Biochemist: How can a helix cover exposed hydrophobic side chains on a sheet while satisfying the charged and polar groups in the surrounding loops? That is the problem posed by this site on a DUF2218 domain-containing protein from Burkholderiales.

The target sequence is: MASGPAKRHTTKGGVTVSDHPHIEALVNGDGHIMIGAIKPVRNAAVAYDGRQAVAMLRCQTDETLTSILKRLDAAIATAQASGERVDEWNQPGAKWA

The starting minibinder is: EDVFDKVEEVVENNKGKEAAEKIREVFDEAIRKAKEEGDEERARMLKIYKVVIIELLSNYLSQ

In silico complex, binder last:
């Protein structure tokens, strides 16, 4: 069993200044975020807005939670601005694994 | 979670639209069972997972 570093910044609710306003807004509504292994998919970060996944990112195995959250927040903002979801899993020529 | 293990097995043994249909059946059965047990939060989360998994795998599950 691997123990995580004690200094890792893993909570979005533990910061008094909003570092991730788009994630915060989504979670305060009917949305969810999902980070990690979502069998059969591994190393995903997904933002669900109450109806659909608006951001589906590929994460590196050793990517920090801070980096994942930053990327996911930006992806939600992009999807909202463009009206098109950010999908790193189903791009043309994308590999499933 | 037993549900996710079943989904993984479906993906390993099926392709395309057949895999999609079987994944849907796995989730629908689990959702029905959670509702029968009165576990509405689990039923709600399973519905979300169903949507997310289908969308994550959309290229793989389409022809």
């Amino acid at each position: 069993m691997a123990s995580g570093p004690a200094k890792r910044h893993t909570t979005k609710g533990g910061v008094t200044v909003s570092d991730h306003p788009h994630i915060e807004a989504l979670v305060n509504g009917d949305g969810h975020i999902m980070i990690g292994a979502i069998k059969p998919v591994r190393n995903a970060a997904v933002a669900y807005d109450g109806r659909q996944a608006v951001a589906m990112l590929r994460c590196q195995t050793d990517e920090t939670l801070t980096s994942i959250l930053k990327r996911l927040d930006a992806a939600i903002a992009t999807a909202q601005a463009s009206g098109e979801r950010v999908d790193e899993w189903n791009q043309p020529g994308a590999k499933w694994a | 979670e037993d549900v996710f293990d079943k989904v993984e097995e479906v993906v390993e043994n099926n392709k395309g639209k057949e895999a999609a249909e079987k994944i849907r059946e796995v989730f629908d059965e689990a959702i029905r069972k959670a509702k029968e047990e009165g576990d509405e939060e689990r039923a709600r989360m399973l519905k979300i997972y169903k949507v997310v998994i289908i969308e994550l795998l959309s290229n793989y599950l389409s022809q």

Structural biologist: All structures and binding effects here are predictions, not experimental observations. The binder's third helix lies across target strand residues M34, V46 and Y48 and ends beside target N90, while its first helix meets the target's K39 and P40 loop. Each round is compared with the baseline, the best design so far.

Biochemist: What does the binder substitution I53T do?

Structural biologist: Predicted binding is unchanged. Isoleucine in the third helix rests against target I38, which the smaller threonine only grazes, so that packing seems dispensable. The starting design remains the baseline.

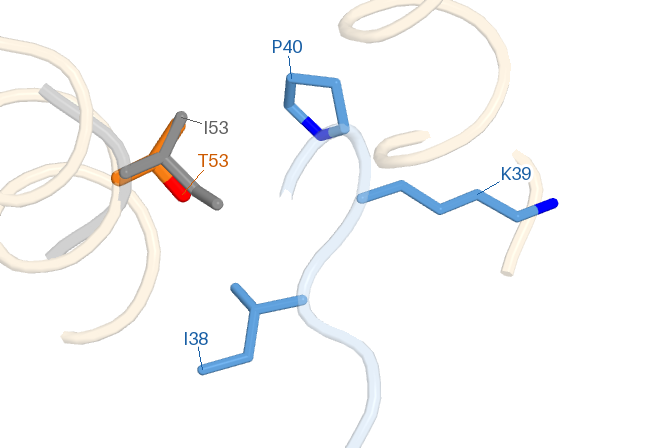
I53T beside target I38, K39 and P40, with the old side chain gray, the new one orange and target residues blue. In every panel, a dashed line is a polar contact in that particular model; the text follows the consensus of the predictions, so the two can differ.

Biochemist: And E55R+Y60G?

Structural biologist: A large predicted loss, with no reliable bound arrangement. Binder E55 forms a salt bridge with target R85, and binder Y60 lies against target W96. Arginine may repel R85, while glycine removes the ring and may loosen the helix.

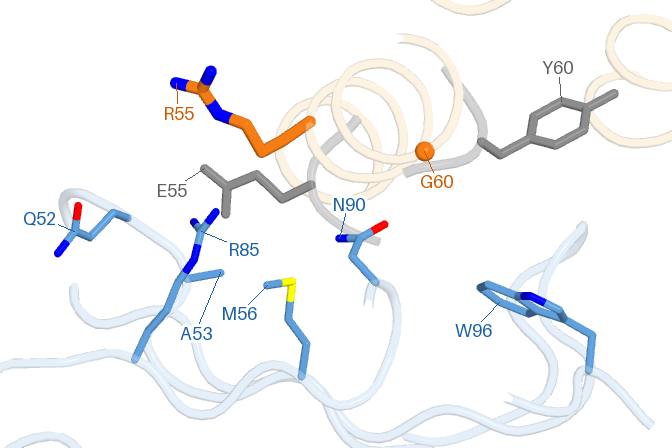
E55R+Y60G with target Q52, R85, N90 and W96.

Biochemist: What about Y60L alone?

Structural biologist: The prediction stays level. Leucine gives up the tyrosine's contact with target W96, suggesting that this ring is not essential.

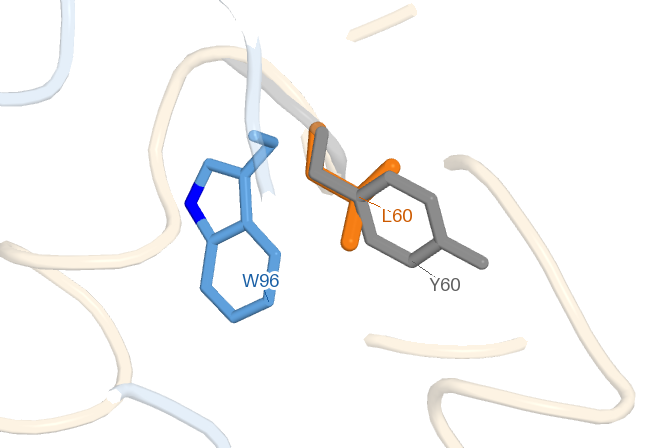
Y60L beside target W96.

Biochemist: How does S58Q fare?

Structural biologist: It makes no real difference to predicted binding. The serine's side-chain hydrogen bond to target N90 disappears, but the backbone one persists and may be enough.

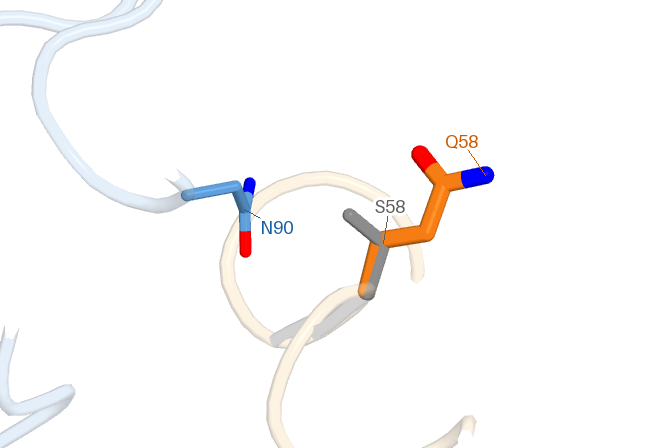
S58Q beside target N90.

Biochemist: What happens with E55W?

Structural biologist: Predicted binding is reduced, and the binder cannot be placed with confidence. Glutamate hydrogen-bonds to the backbone of target A53 besides pairing with target R85, and a bulky indole probably fits that polar niche poorly.

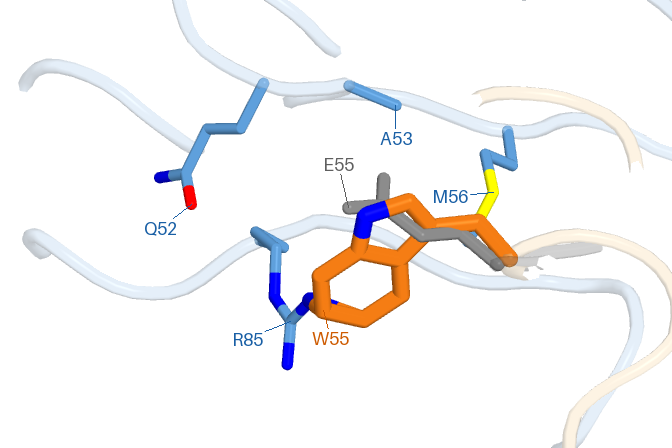
E55W among target Q52, A53, M56 and R85.

Biochemist: And Y49W, earlier in that helix?

Structural biologist: Neither a predicted gain nor a loss. Tryptophan keeps the tyrosine's contact with target M34 and reaches target I38, but binder I53 loses its hold on I38, perhaps an even trade.

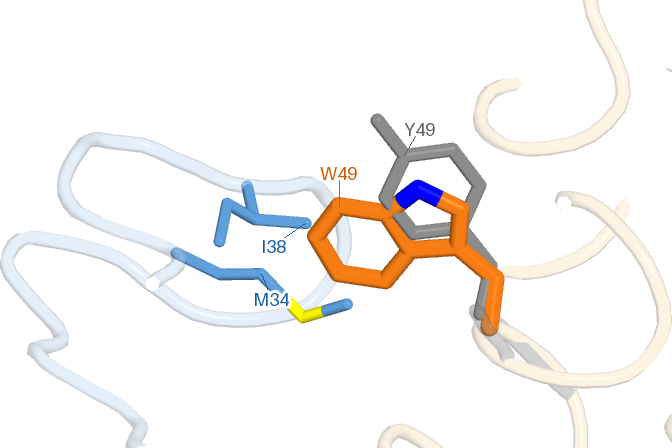
Y49W beside target M34 and I38.

Biochemist: What does E55Q+N59P give?

Structural biologist: It comes out behind in the prediction. Glutamine loses the salt bridge to target R85, and backbone hydrogen bonds from binder positions 56, 58 and 59 to target N90 vanish. Proline, which lacks an amide hydrogen, plausibly distorts the helix end, though this round does not isolate it.

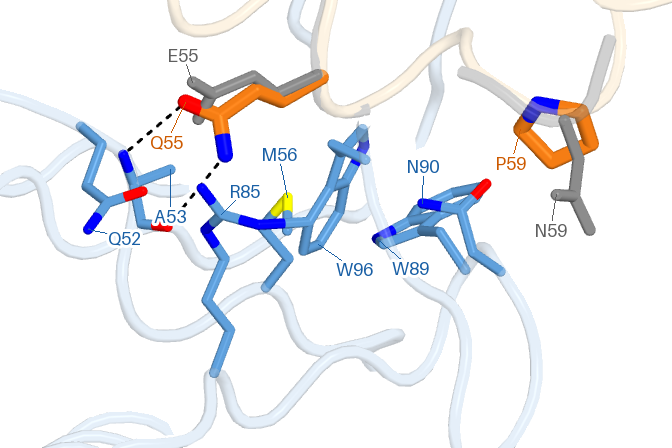
E55Q+N59P with target A53, R85, W89 and N90.

Biochemist: And N14T?

Structural biologist: Predicted binding holds steady. Neither side chain at this binder loop position makes lasting contact with the target.

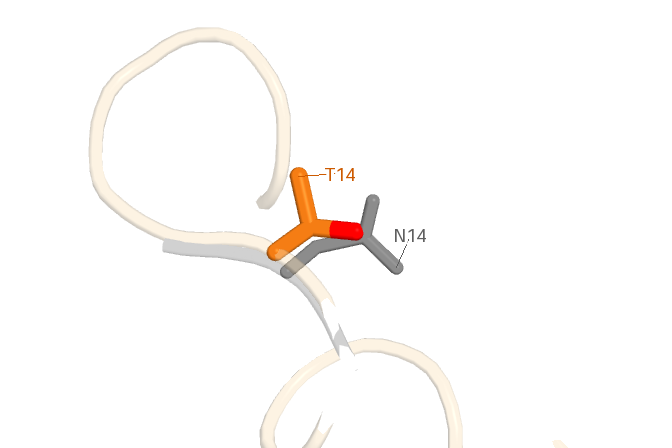
N14T, with no target residue close enough to draw.

Biochemist: What about Y49R?

Structural biologist: A large predicted gain, making this the new baseline. The contacts do not explain it: tyrosine sits against target M34, arginine only brushes M34 and I38, and binder R44 loses its hydrogen bond to target H32. A flexible, charged side chain may simply suit this position better than a ring.

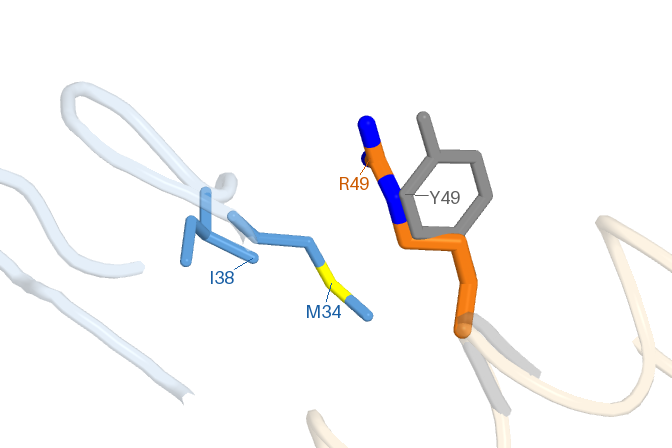
Y49R beside target M34 and I38.

Biochemist: How does I53E+N59T compare?

Structural biologist: It falls far behind in the prediction, with no dependable placement. In the baseline, binder I53 touches target I38 and P40, and binder N59 hydrogen-bonds to target N90. A carboxylate against that nonpolar loop patch could be costly, but both substitutions may contribute.

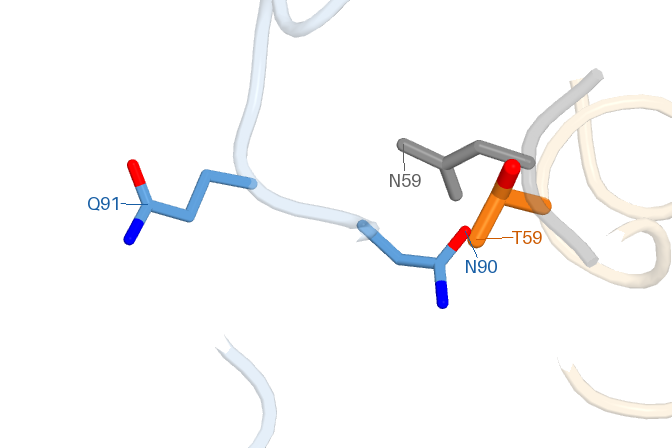
N59T near target N90 and Q91, with the variant laid onto the earlier design's pose.

Biochemist: And N59T by itself?

Structural biologist: Binding is less likely, by the model, though the smaller drop suggests I53E adds harm in the pair. Threonine still hydrogen-bonds to target N90 but lacks the asparagine's bond to that residue's backbone, perhaps for want of reach.

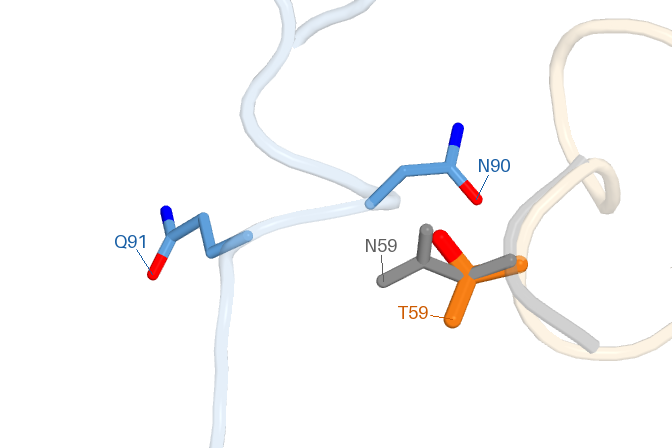
N59T beside target N90 and Q91.

Biochemist: What does D5Q+R49L do?

Structural biologist: Predicted binding is sharply reduced. The first helix loses the salt bridge from D5 to target K39, and leucine only skims target M34, where arginine also skims target I38. Either lost charge could matter.

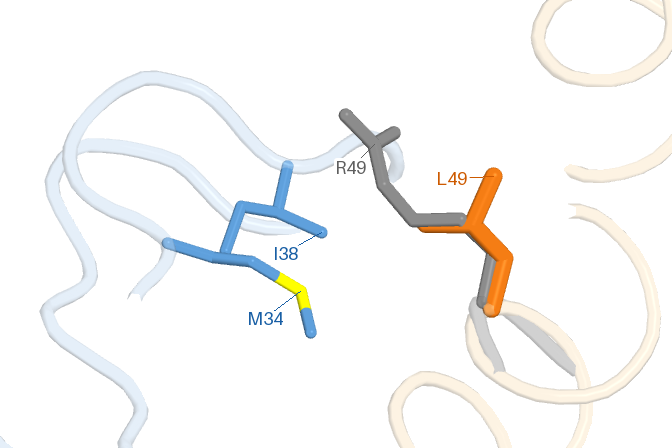
R49L beside target M34 and I38.

Biochemist: And V51W?

Structural biologist: The model makes binding far less likely. Valine leans on target Y48, and tryptophan adds target Q52 and A53. However, binder V52 leaves Y48, and binder E55 and L56 lose hydrogen bonds to target A53 and N90, respectively. The ring apparently pushes its neighbours out of position.

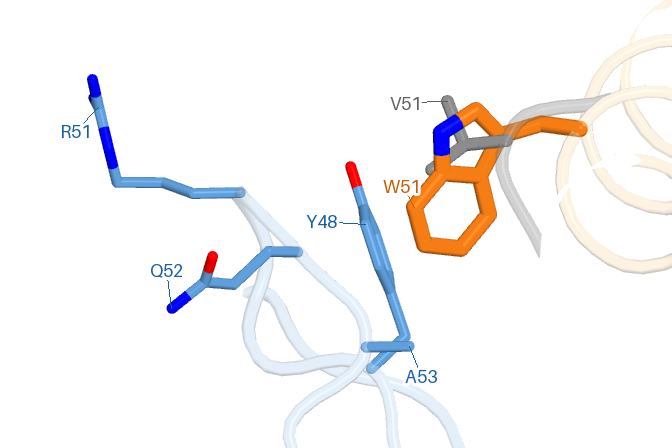
V51W with target Y48, R51, Q52 and A53.

Biochemist: What about E55Q alone?

Structural biologist: Predicted binding is about the same, so it is not kept. The salt bridge to target R85 goes, but hydrogen bonds to target A53 and N90 remain. Shape and hydrogen bonding seem to count for more than charge here.

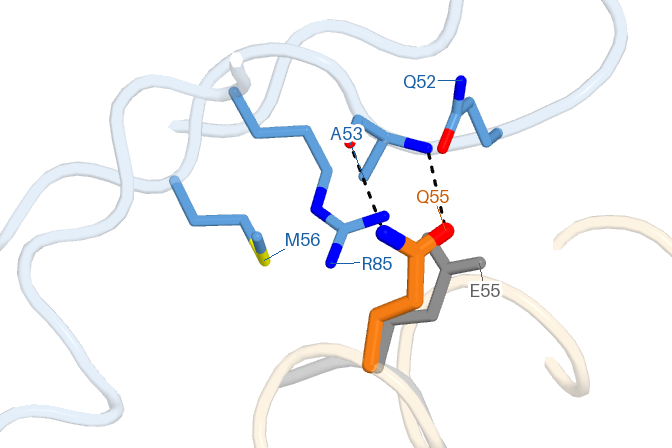
E55Q among target Q52, A53, M56 and R85.

Biochemist: And E1Q+E55Q?

Structural biologist: That pair comes out ahead in the prediction and becomes the baseline. Binder Q55 behaves as before, and position 1 has no stable target contact either way. The comparison points to E1Q, alone or in combination, possibly through reduced negative charge; the contacts offer no explanation.

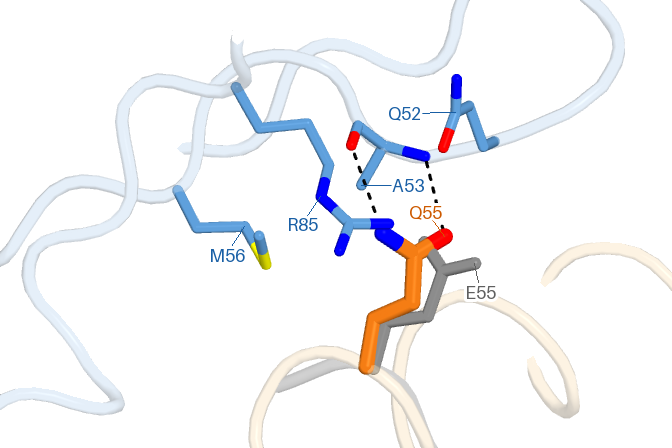
E55Q with target Q52, A53, M56 and R85.

Biochemist: How does R49V+N59S fare?

Structural biologist: The predicted loss is large. Valine retains only the arginine's glancing contact with target M34, and serine, like threonine, misses the asparagine's bond to the backbone of target N90. Their shares cannot be separated.

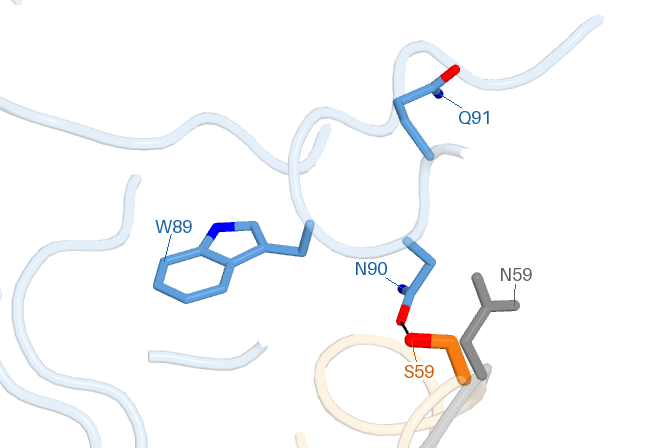
N59S beside target W89, N90 and Q91.

Biochemist: What happens with E41F+I53T?

Structural biologist: Predicted binding is improved, and both join the baseline. Binder position 41, in the third helix, makes no steady target contact before or after. Threonine touches target I38 and P40 more lightly than isoleucine, while binder R49 and L56 settle against I38 and binder Q55 against target M56. The helix may seat better, but neither substitution can take sole credit.

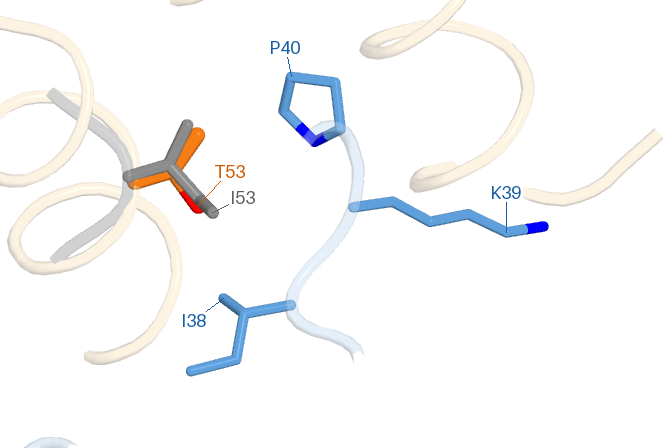
I53T beside target I38, K39 and P40.

Biochemist: And V52L+N59S?

Structural biologist: A predicted loss. Leucine keeps the valine's contacts with target M34, V46 and Y48 and adds A53, but binder M45 and V51 part from target H32 and Y48. Serine again lacks the bond to the target's N90 backbone. Crowding, that missing bond or both could be responsible.

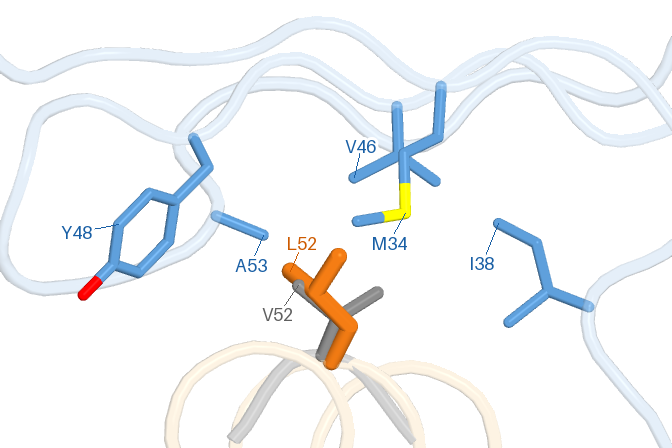
V52L with target M34, I38, V46, Y48 and A53.

Biochemist: Which design is best overall?

Structural biologist: The one carrying E1Q+E41F+Y49R+I53T+E55Q, far ahead of the start in the prediction and with a confidently modelled interface.

Its sequence is: QDVFDKVEEVVENNKGKEAAEKIREVFDEAIRKAKEEGDEFRARMLKIRKVVTIQLLSNYLSQ

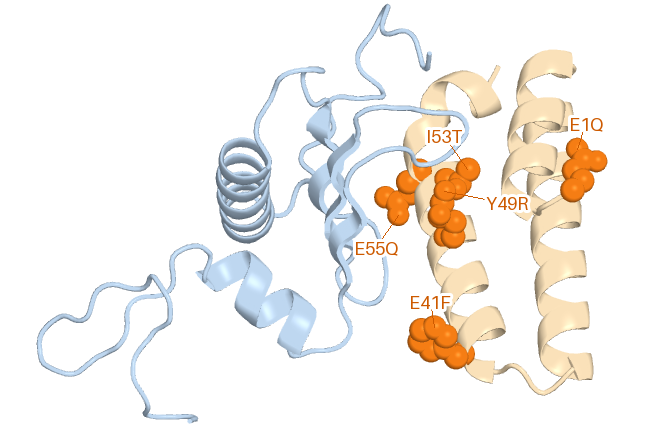
The final complex, with the target pale blue, the binder pale orange and side chains that differ from the start as orange spheres.

Biochemist: So what does this target want from a binder?

Structural biologist: The predictions favor a helical face of modestly sized hydrophobic residues: binder I48, V51, V52 and L56 over target H32, M34, V46, Y48 and W89. Alongside it, binder V11 and L57 cover target P40 and W96, and binder D5 pairs with target K39.

They also favor glutamine or glutamate at binder position 55, bonding to the target's A53 backbone, and asparagine at 59, on a helix end whose backbone can engage target N90. Arginine is preferred at 49, although its contacts do not show why. Position 53 accepts isoleucine or threonine, and 58 and 60 tolerate some change.

The predictions argue against tryptophan at 51 or 55 and threonine at 59. Glutamate at 53, arginine at 55 and proline or serine at 59 also look risky, though they appear only in paired substitutions. Extra contacts seem a poor bargain when they displace the hydrogen bonds to target A53 and N90.